The surface this binder covers is a face of β-strands bordered by loops, with hydrophobic side chains in the middle and histidines and charged residues around them. It belongs to a glycoside hydrolase family 2 domain-containing protein from Prevotellaceae, and the sequence here may be just one domain.

Target: MALKLVPDMETWHADGKDLMHVHIYAVDKKGRRVLNVKDAKAFDKLTFTVKGDANIVAVDNGNIASDELHIGKIQLEKSIQRNLFQGSALVILRAGDKPGKIELSVAGEKMRAKKLVLNTK

The starting design is a helical minibinder of 89 residues: SGGYSKEDLWFVYGIARYIYEITPTAEDKQGLYIEFELLFRLMRPMENREVDRLYRYYLDVRAKAKGIDREALSDIARRLIRVIEEAQQ

Structure prediction before any mutation:
Amino acid sequence: MALKLVPDMETWHADGKDLMHVHIYAVDKKGRRVLNVKDAKAFDKLTFTVKGDANIVAVDNGNIASDELHIGKIQLEKSIQRNLFQGSALVILRAGDKPGKIELSVAGEKMRAKKLVLNTK
Amino acid sequence: SGGYSKEDLWFVYGIARYIYEITPTAEDKQGLYIEFELLFRLMRPMENREVDRLYRYYLDVRAKAKGIDREALSDIARRLIRVIEEAQQ
């Protein structure tokens, strides 16, 4: 099983405010979404890290029963940990004001880091 | 608005507008629900009766739908936007 990182928009503006929603999915070897992740330890405590002029402003996995702290007020983070819930999570990034390359990395203890390269303009 | 800064309200507004924009054509049910859950979590500290009512309605819509009830979810997003706009005044 692997992770798939899906940005929702093709353009992302370096205006210090623009957001990018990135959906995170567990997928099987055919690239199909897996909702019941039986190897939960492979996806426990995933670390989301951003390089470049952007920050993590929210992470949520949709777990209604969760009391995990997500970013409730705007906090500009370069790294945060979150589990998947039912094979999914959402990361929202906020661009800085310097156009350039942004790299979102998702890593766990038992998996190679999965990376998504984005650009602000 | 219970301690929400102008910047916090604009952030929440941006998320609500985004959800409203994508809901009519969303094909990823779980992805859409995660967006709504985030919006509701961000709005919960407002302690607004309409937000509470809309959350209960959202849970009902979500529980009864086989697919995505785009009309109901769009209506919920629109009403949440109105709550945010009123708080911005």
């Amino acid at each position: 099983m692997a992770l798939k990182l899906v940005p929702d928009m093709e353009t992302w503006h370096a205006d210090g405010k623009d957001l990018m929603h990135v959906h995170i999915y567990a997928v099987d070897k055919k690239g199909r979404r897996v909702l019941n992740v039986k190897d939960a330890k492979a996806f426990d405590k995933l670390t989301f890290t951003v390089k470049g002029d952007a920050n993590i402003v929210a992470v949520d996995n949709g777990n209604i029963a969760s009391d995990e702290l997500h970013i409730g007020k705007i906090q500009l983070e370069k790294s945060i940990q979150r589990n998947l819930f039912q094979g999914s999570a959402l990361v929202i990034l906020r661009a800085g004001d310097k156009p350039g390359k942004i790299e979102l990395s998702v890593a766990g203890e038992k998996m190679r880091a999965k990376k998504l390269v984005l650009n602000t303009k | 608005s219970g301690g929400y800064s102008k910047e916090d309200l604009w952030f929440v507004y941006g998320i609500a507008r985004y959800i409203y924009e994508i809901t009519p054509t969303a094909e990823d049910k779980q992805g859409l629900y995660i967006e709504f859950e985030l919006l509701f979590r961000l709005m919960r500290p407002m302690e607004n009766r309409e937000v509470d009512r809309l959350y209960r309605y959202y849970l009902d819509v979500r529980a009864k739908a086989k697919g995505i009830d785009r009309e109901a979810l769009s209506d919920i997003a629109r009403r949440l936007i109105r709550v945010i706009e009123e708080a911005q005044q």

All the structures are models, and every effect on binding is predicted from them rather than measured.

At the outset, the binder's first helix lays Phe11, Ile15 and Tyr18 against the target, and its second contributes Gln30, Ile34, Glu35, Glu37, Leu38 and Arg41. Each trial mutates the best binder so far, which I call the baseline.

The first trial is Glu21 to Arg, and its predicted consequence for complex formation is a gain. The glutamate, on helix 1, has no steady partner, whereas the arginine forms salt bridges with the target's Asp8 and Glu10. Reversing the charge beside two acids probably explains the benefit, and Arg21 is carried forward.

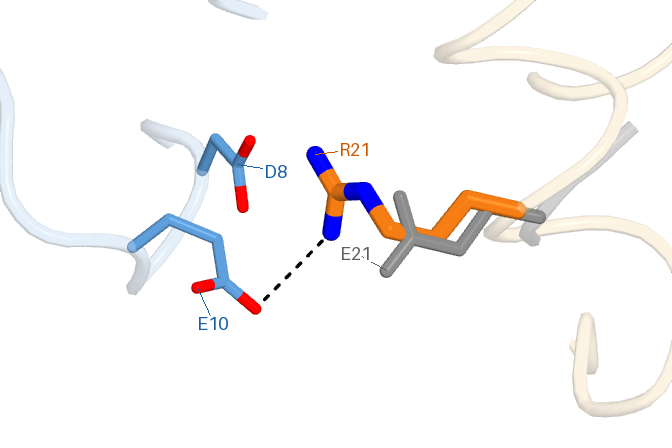
Glu21 to Arg beside target Asp8 and Glu10, with the old side chain in gray, the new one in orange and target residues in blue. Dashes in these pictures mark polar contacts in a single prediction; the text counts only contacts that most of the models share.

Following Asp28 to Trp, Glu35 to Trp, Leu38 to Trp and Leu59 to Val, the modelled complex is far less stable. In the baseline, the binder's loop residue Asp28 bonds to target Tyr25 and Arg33, Glu35 hydrogen-bonds to target His21 and His23, and Leu38 rests on target Ala58, Asp60 and Ile92. Leu59, on helix 3, only grazes the target. The variant cannot be placed reliably, so I can only infer that three indoles crowd the interface while removing polar bonds. The baseline stands.

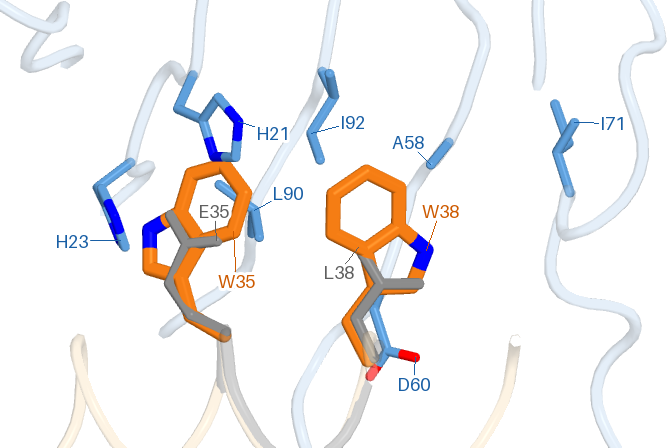
Glu35 to Trp and Leu38 to Trp, overlaid on the baseline pose, with target His21, His23, Ala58, Asp60 and Ile92.

When Leu38 to Arg is introduced alone, the predicted complex is far weaker. No dependable binding mode emerges. The leucine sits over the strands on largely nonpolar ground, where a long, charged side chain is probably hard to bury, even with the target's Asp60 nearby. The leucine stays.

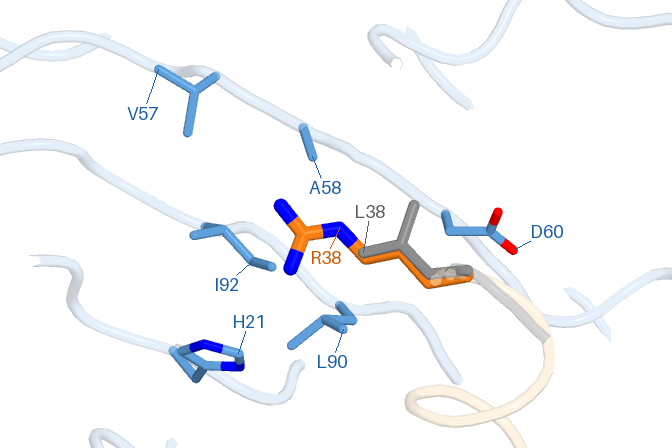
Leu38 to Arg, overlaid on the baseline pose, among target Ala58, Asp60, Leu90 and Ile92.

Relative to the baseline, Tyr18 to Thr with Leu42 to Pro sharply lowers predicted affinity. Tyr18 had covered target Asp8 and His21, while Leu42 brushed target Ile71 and Gly72. The variant finds no convincing orientation and is dropped. Threonine lacks the ring's reach and proline may distort helix 2, so either could be responsible.

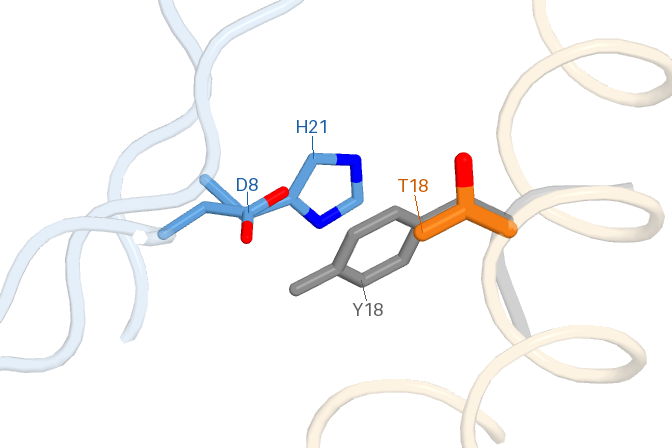
Tyr18 to Thr, overlaid on the baseline pose, beside target Asp8 and His21.

Pro45 to Gly is a predicted gain for binding. The proline makes no consistent contact and the glycine merely skims target Ile71, so the contacts explain little. Removing proline may let this end of helix 2 settle more comfortably. Gly45 joins the baseline.

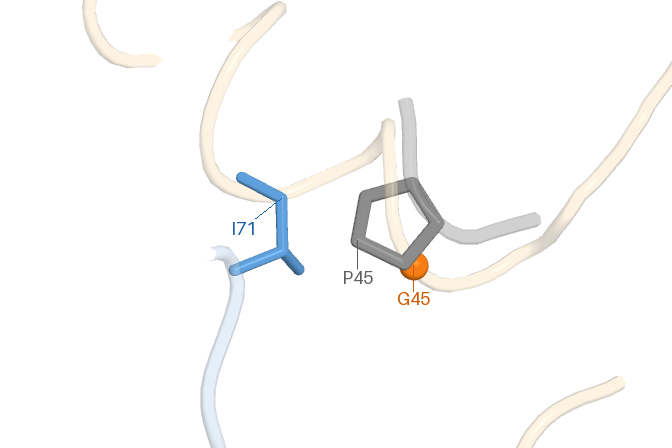
Pro45 to Gly near target Ile71.

Next come Phe11 to Ile and Arg44 to Ser, whose computed effect on complex formation is a gain. Ile11 keeps the phenylalanine's contacts with target Val57 and Ile74 and trades target Leu19 for Arg94. Ser44 gives up a faint contact with target Leu69. Elsewhere, the binder's Asp8, Leu38 and Arg41 pick up packing against target Ile74, Leu90 and Ile71, respectively, although Arg21 loses its bridge to the target's Asp8. The helices may be seating better, but neither mutation can take sole credit. Both are kept.

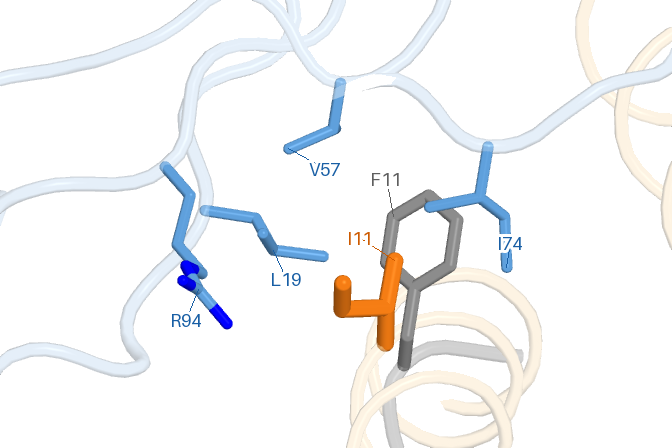
Phe11 to Ile among target Leu19, Val57, Ile74 and Arg94.

Following Tyr18 to His, Gln30 to Arg, Gly31 to Glu and Leu38 to Ala, the complex is predicted to be about equally stable. His18 hydrogen-bonds to target Asp8, and Glu31 to target Tyr25. Against that, Arg30 exchanges the glutamine's bonds to target Arg33, Gln86 and Ser88 for contact with target Leu35, and Ala38 reaches only target Asp60. Gains and losses seem to cancel, and the baseline is unchanged.

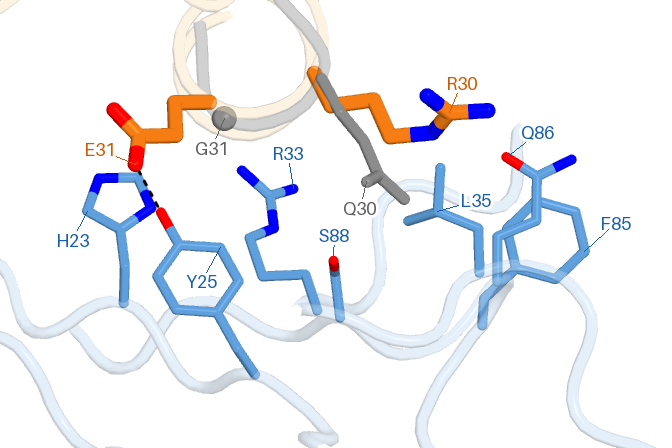
Gln30 to Arg and Gly31 to Glu with target His23, Tyr25, Arg33, Leu35, Gln86 and Ser88.

When Glu7 to Asp, Val12 to Ala, Glu35 to Gln and Leu38 to Tyr are introduced, the modelled complex is much weaker. The changes touch a salt bridge to target Arg94, a marginal contact with target Ile74, the bonds to the target's histidine pair and the central packing. With no trustworthy structure I cannot separate them, though a third large side chain faring badly at position 38 makes the tyrosine a suspect. None is kept.

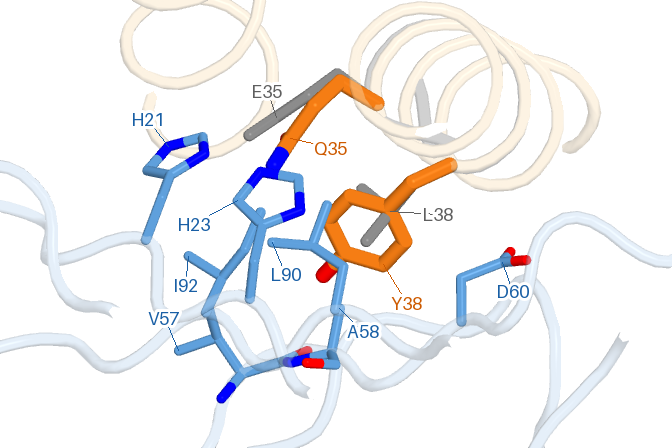
Leu38 to Tyr and Glu35 to Gln, overlaid on the baseline pose, with target His21, His23, Asp60, Leu90 and Ile92.

Against the baseline, the combination of Glu37 to Asn, Leu38 to Ile, Arg41 to Trp and Tyr55 to Ser lowers expected affinity. Ile38 retains the leucine's partners, and Tyr55 had little contact to lose. Asn37, however, loosens from target Gly62 and Ile64, and Trp41 leans on target His70 in place of the arginine's salt bridge to target Asp60 and bond to the backbone of target Asn63. The binder's Glu35 also lets go of target His23. These losses plausibly add up, and the set is discarded.

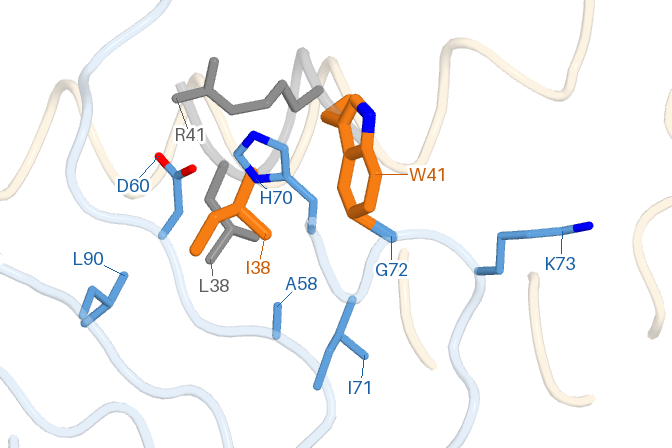
Arg41 to Trp and Leu38 to Ile with target Ala58, Asp60, His70, Ile71 and Leu90.

Asp8 to Val with Gln30 to Phe is a large predicted loss for binding. The binder's Asp8 had lain against target Ile74, which the valine does not hold. Phe30 meets target Leu35 but cannot make the glutamine's hydrogen bonds. Arg30 shed the same bonds in a variant that held level, so their loss may not be the whole explanation. The baseline remains.

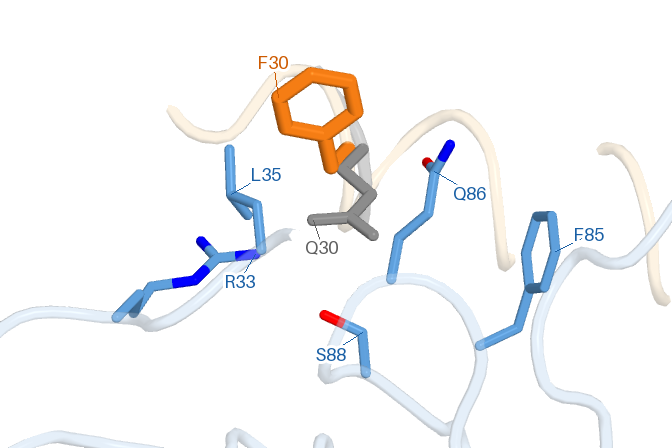
Gln30 to Phe among target Arg33, Leu35, Phe85, Gln86 and Ser88.

For Ile11 to Asn, the predicted consequence for complex formation is a large loss. Asparagine still touches target Ile74 and hydrogen-bonds to target Arg94, but leaves target Val57, and other packing along the target loop around Ile74 slips. A hydrogen bond is apparently poor payment for nonpolar cover here, so Ile11 is retained.

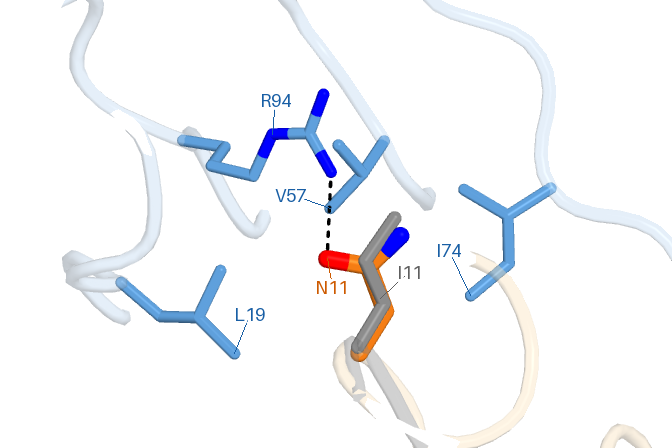
Ile11 to Asn with target Leu19, Val57, Ile74 and Arg94.

Following Trp10 to Asp, Gly14 to Arg, Glu37 to His and Leu38 to Ala, the computed complex is more stable. Asp10 largely relinquishes target Lys17, but Arg14 now lies across it and target Leu19. His37 keeps the contacts with target Gly62 and Ile64 and adds a hydrogen bond to target Asp60, an acid that glutamate would tend to repel. Ala38 covers less than leucine, while the binder's Ile15 gains target Leu19 and His21. Some polar links disappear, including the bridge from Arg21 to target Glu10. The benefit belongs to the group, and all four mutations go forward.

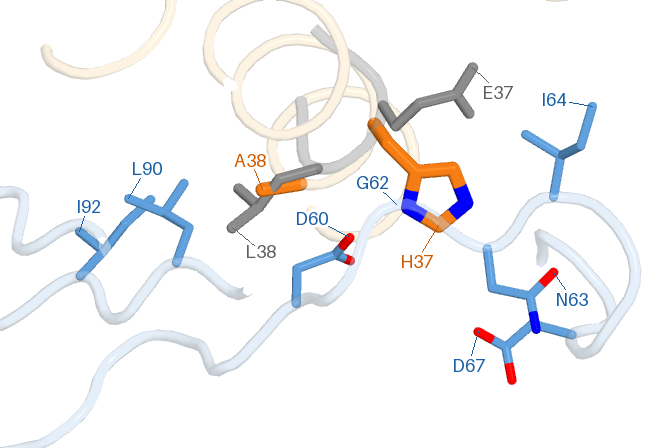
Glu37 to His and Leu38 to Ala with target Asp60, Gly62, Ile64, Leu90 and Ile92.

When Glu47 to Thr is introduced, the complex is expected to be far weaker. This loop glutamate only grazes target His70, and threonine has no steady partner. Yet the whole binder shifts, and its His37 and Leu59 both come off target Ile64. The local contacts do not explain so large an effect. Glu47 stays.

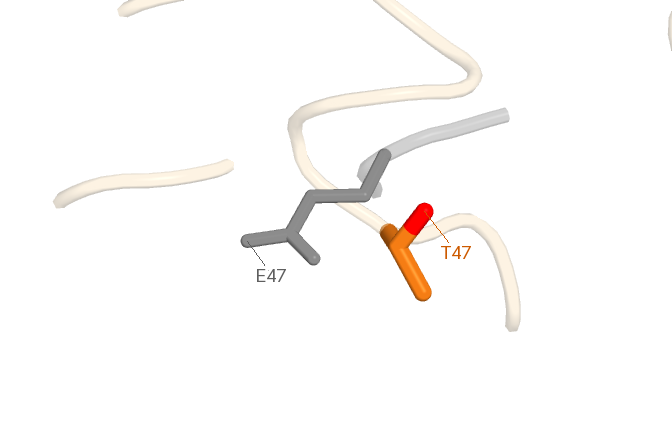
Glu47 to Thr, with the previous binder superimposed on the variant's pose.

Ile15 to Val keeps predicted affinity at about the baseline level. One carbon shorter, valine holds target Ile92 but loses target Leu19 and His21, while the binder's Ile11 regains target Ile74, perhaps in compensation. The isoleucine is left in place.

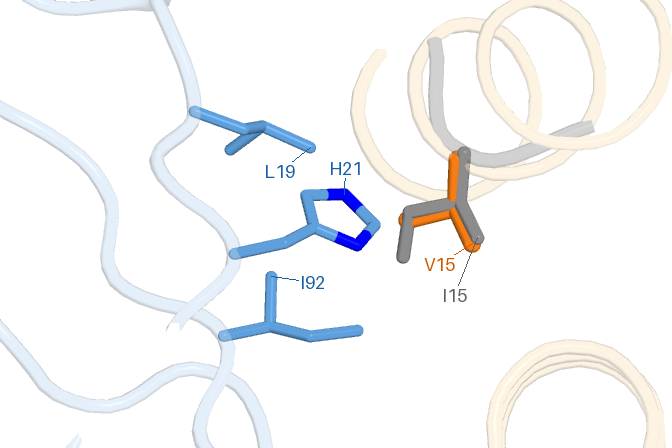
Ile15 to Val against target Leu19, His21 and Ile92.

Together, Asp8 to Glu, His37 to Met, Ser44 to Arg and Glu47 to Gly are roughly binding-neutral in the model. Glu8 adds a bond to the backbone of target Ile74. Met37 keeps target Gly62 and Ile64 but loses the bond to Asp60, and Arg44 forfeits the bonds that serine now makes to target His70 and Ile71. Restored bonds from the binder's Gln30 and Arg41 may offset this. Glu47 is evidently replaceable in this setting, but the baseline does not change.

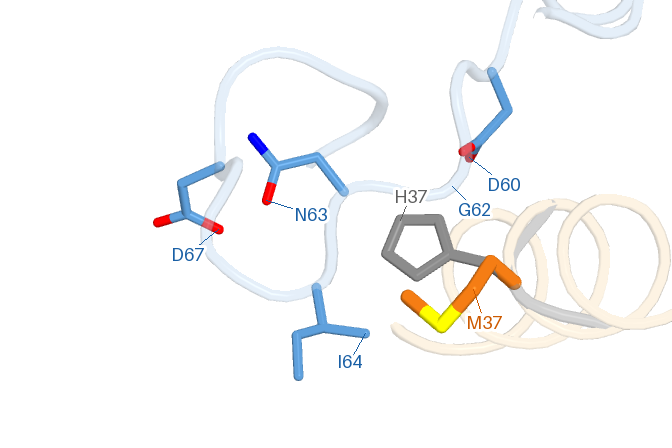
His37 to Met beside target Asp60, Gly62, Asn63, Ile64 and Asp67.

With Leu42 to Glu, the computed effect on complex formation is a large loss. In this baseline the leucine nestles against target Val57, Ala58 and Ile74, and the variant has no credible docked arrangement. Burying a carboxylate in that nonpolar patch is the likely cost, and the mutation is dropped.

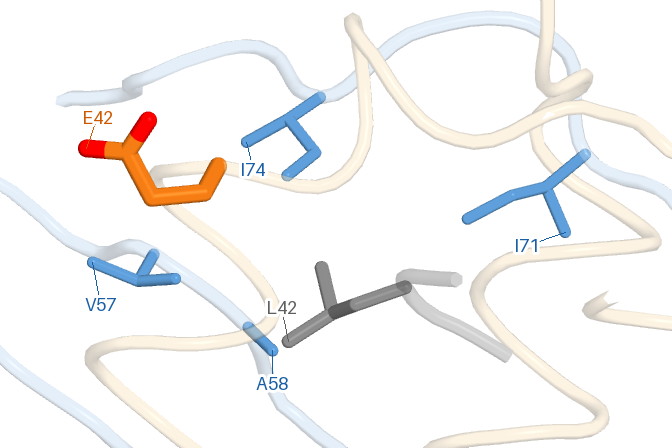
Leu42 to Glu, overlaid on the baseline pose, with target Val57, Ala58, Ile71 and Ile74.

The best design overall carries Trp10 to Asp, Phe11 to Ile, Gly14 to Arg, Glu21 to Arg, Glu37 to His, Leu38 to Ala, Arg44 to Ser and Pro45 to Gly. It is predicted to bind far better than the start, with a confidently modelled interface.

Its sequence: SGGYSKEDLDIVYRIARYIYRITPTAEDKQGLYIEFHALFRLMSGMENREVDRLYRYYLDVRAKAKGIDREALSDIARRLIRVIEEAQQ

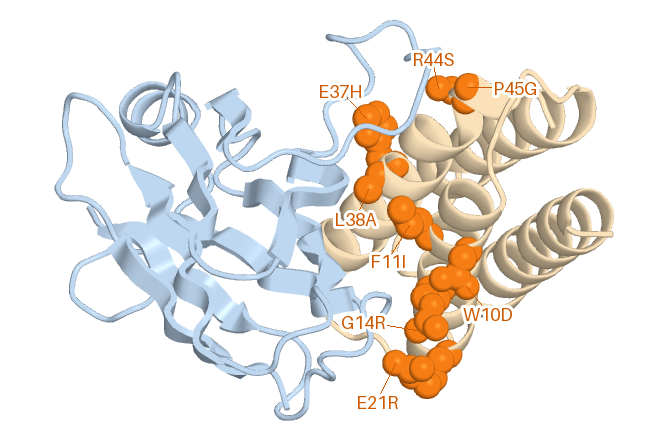
The whole final complex, with the target in pale blue, the binder in pale orange and side chains that differ from the start as orange spheres.

For this target, the predictions favor modestly sized nonpolar side chains over the strands: Ile or Val at binder position 15 against target Ile92, Leu at 42 against target Val57, Ala58 and Ile74, and a compact residue such as Ala at 38. Position 11 prefers a hydrophobic residue too, although it makes no steady contact in the final model. The binder's Ile34 also sits on the strands but is never varied.

Around that core, the favored designs match polar groups, placing the binder's Glu35 on target His21 and His23, Tyr18 on target Asp8, Asp28 and Gln30 by target Arg33, His37 on target Asp60 and Glu7 on target Arg94. Most of these pairings are tested only in combination. Arg is preferred to Glu at binder position 21, though its salt bridges do not persist. The predictions argue against Arg and probably large aromatics at 38, Asn at 11, Glu at 42, proline late in helix 2 and, for reasons the contacts leave open, Thr at 47.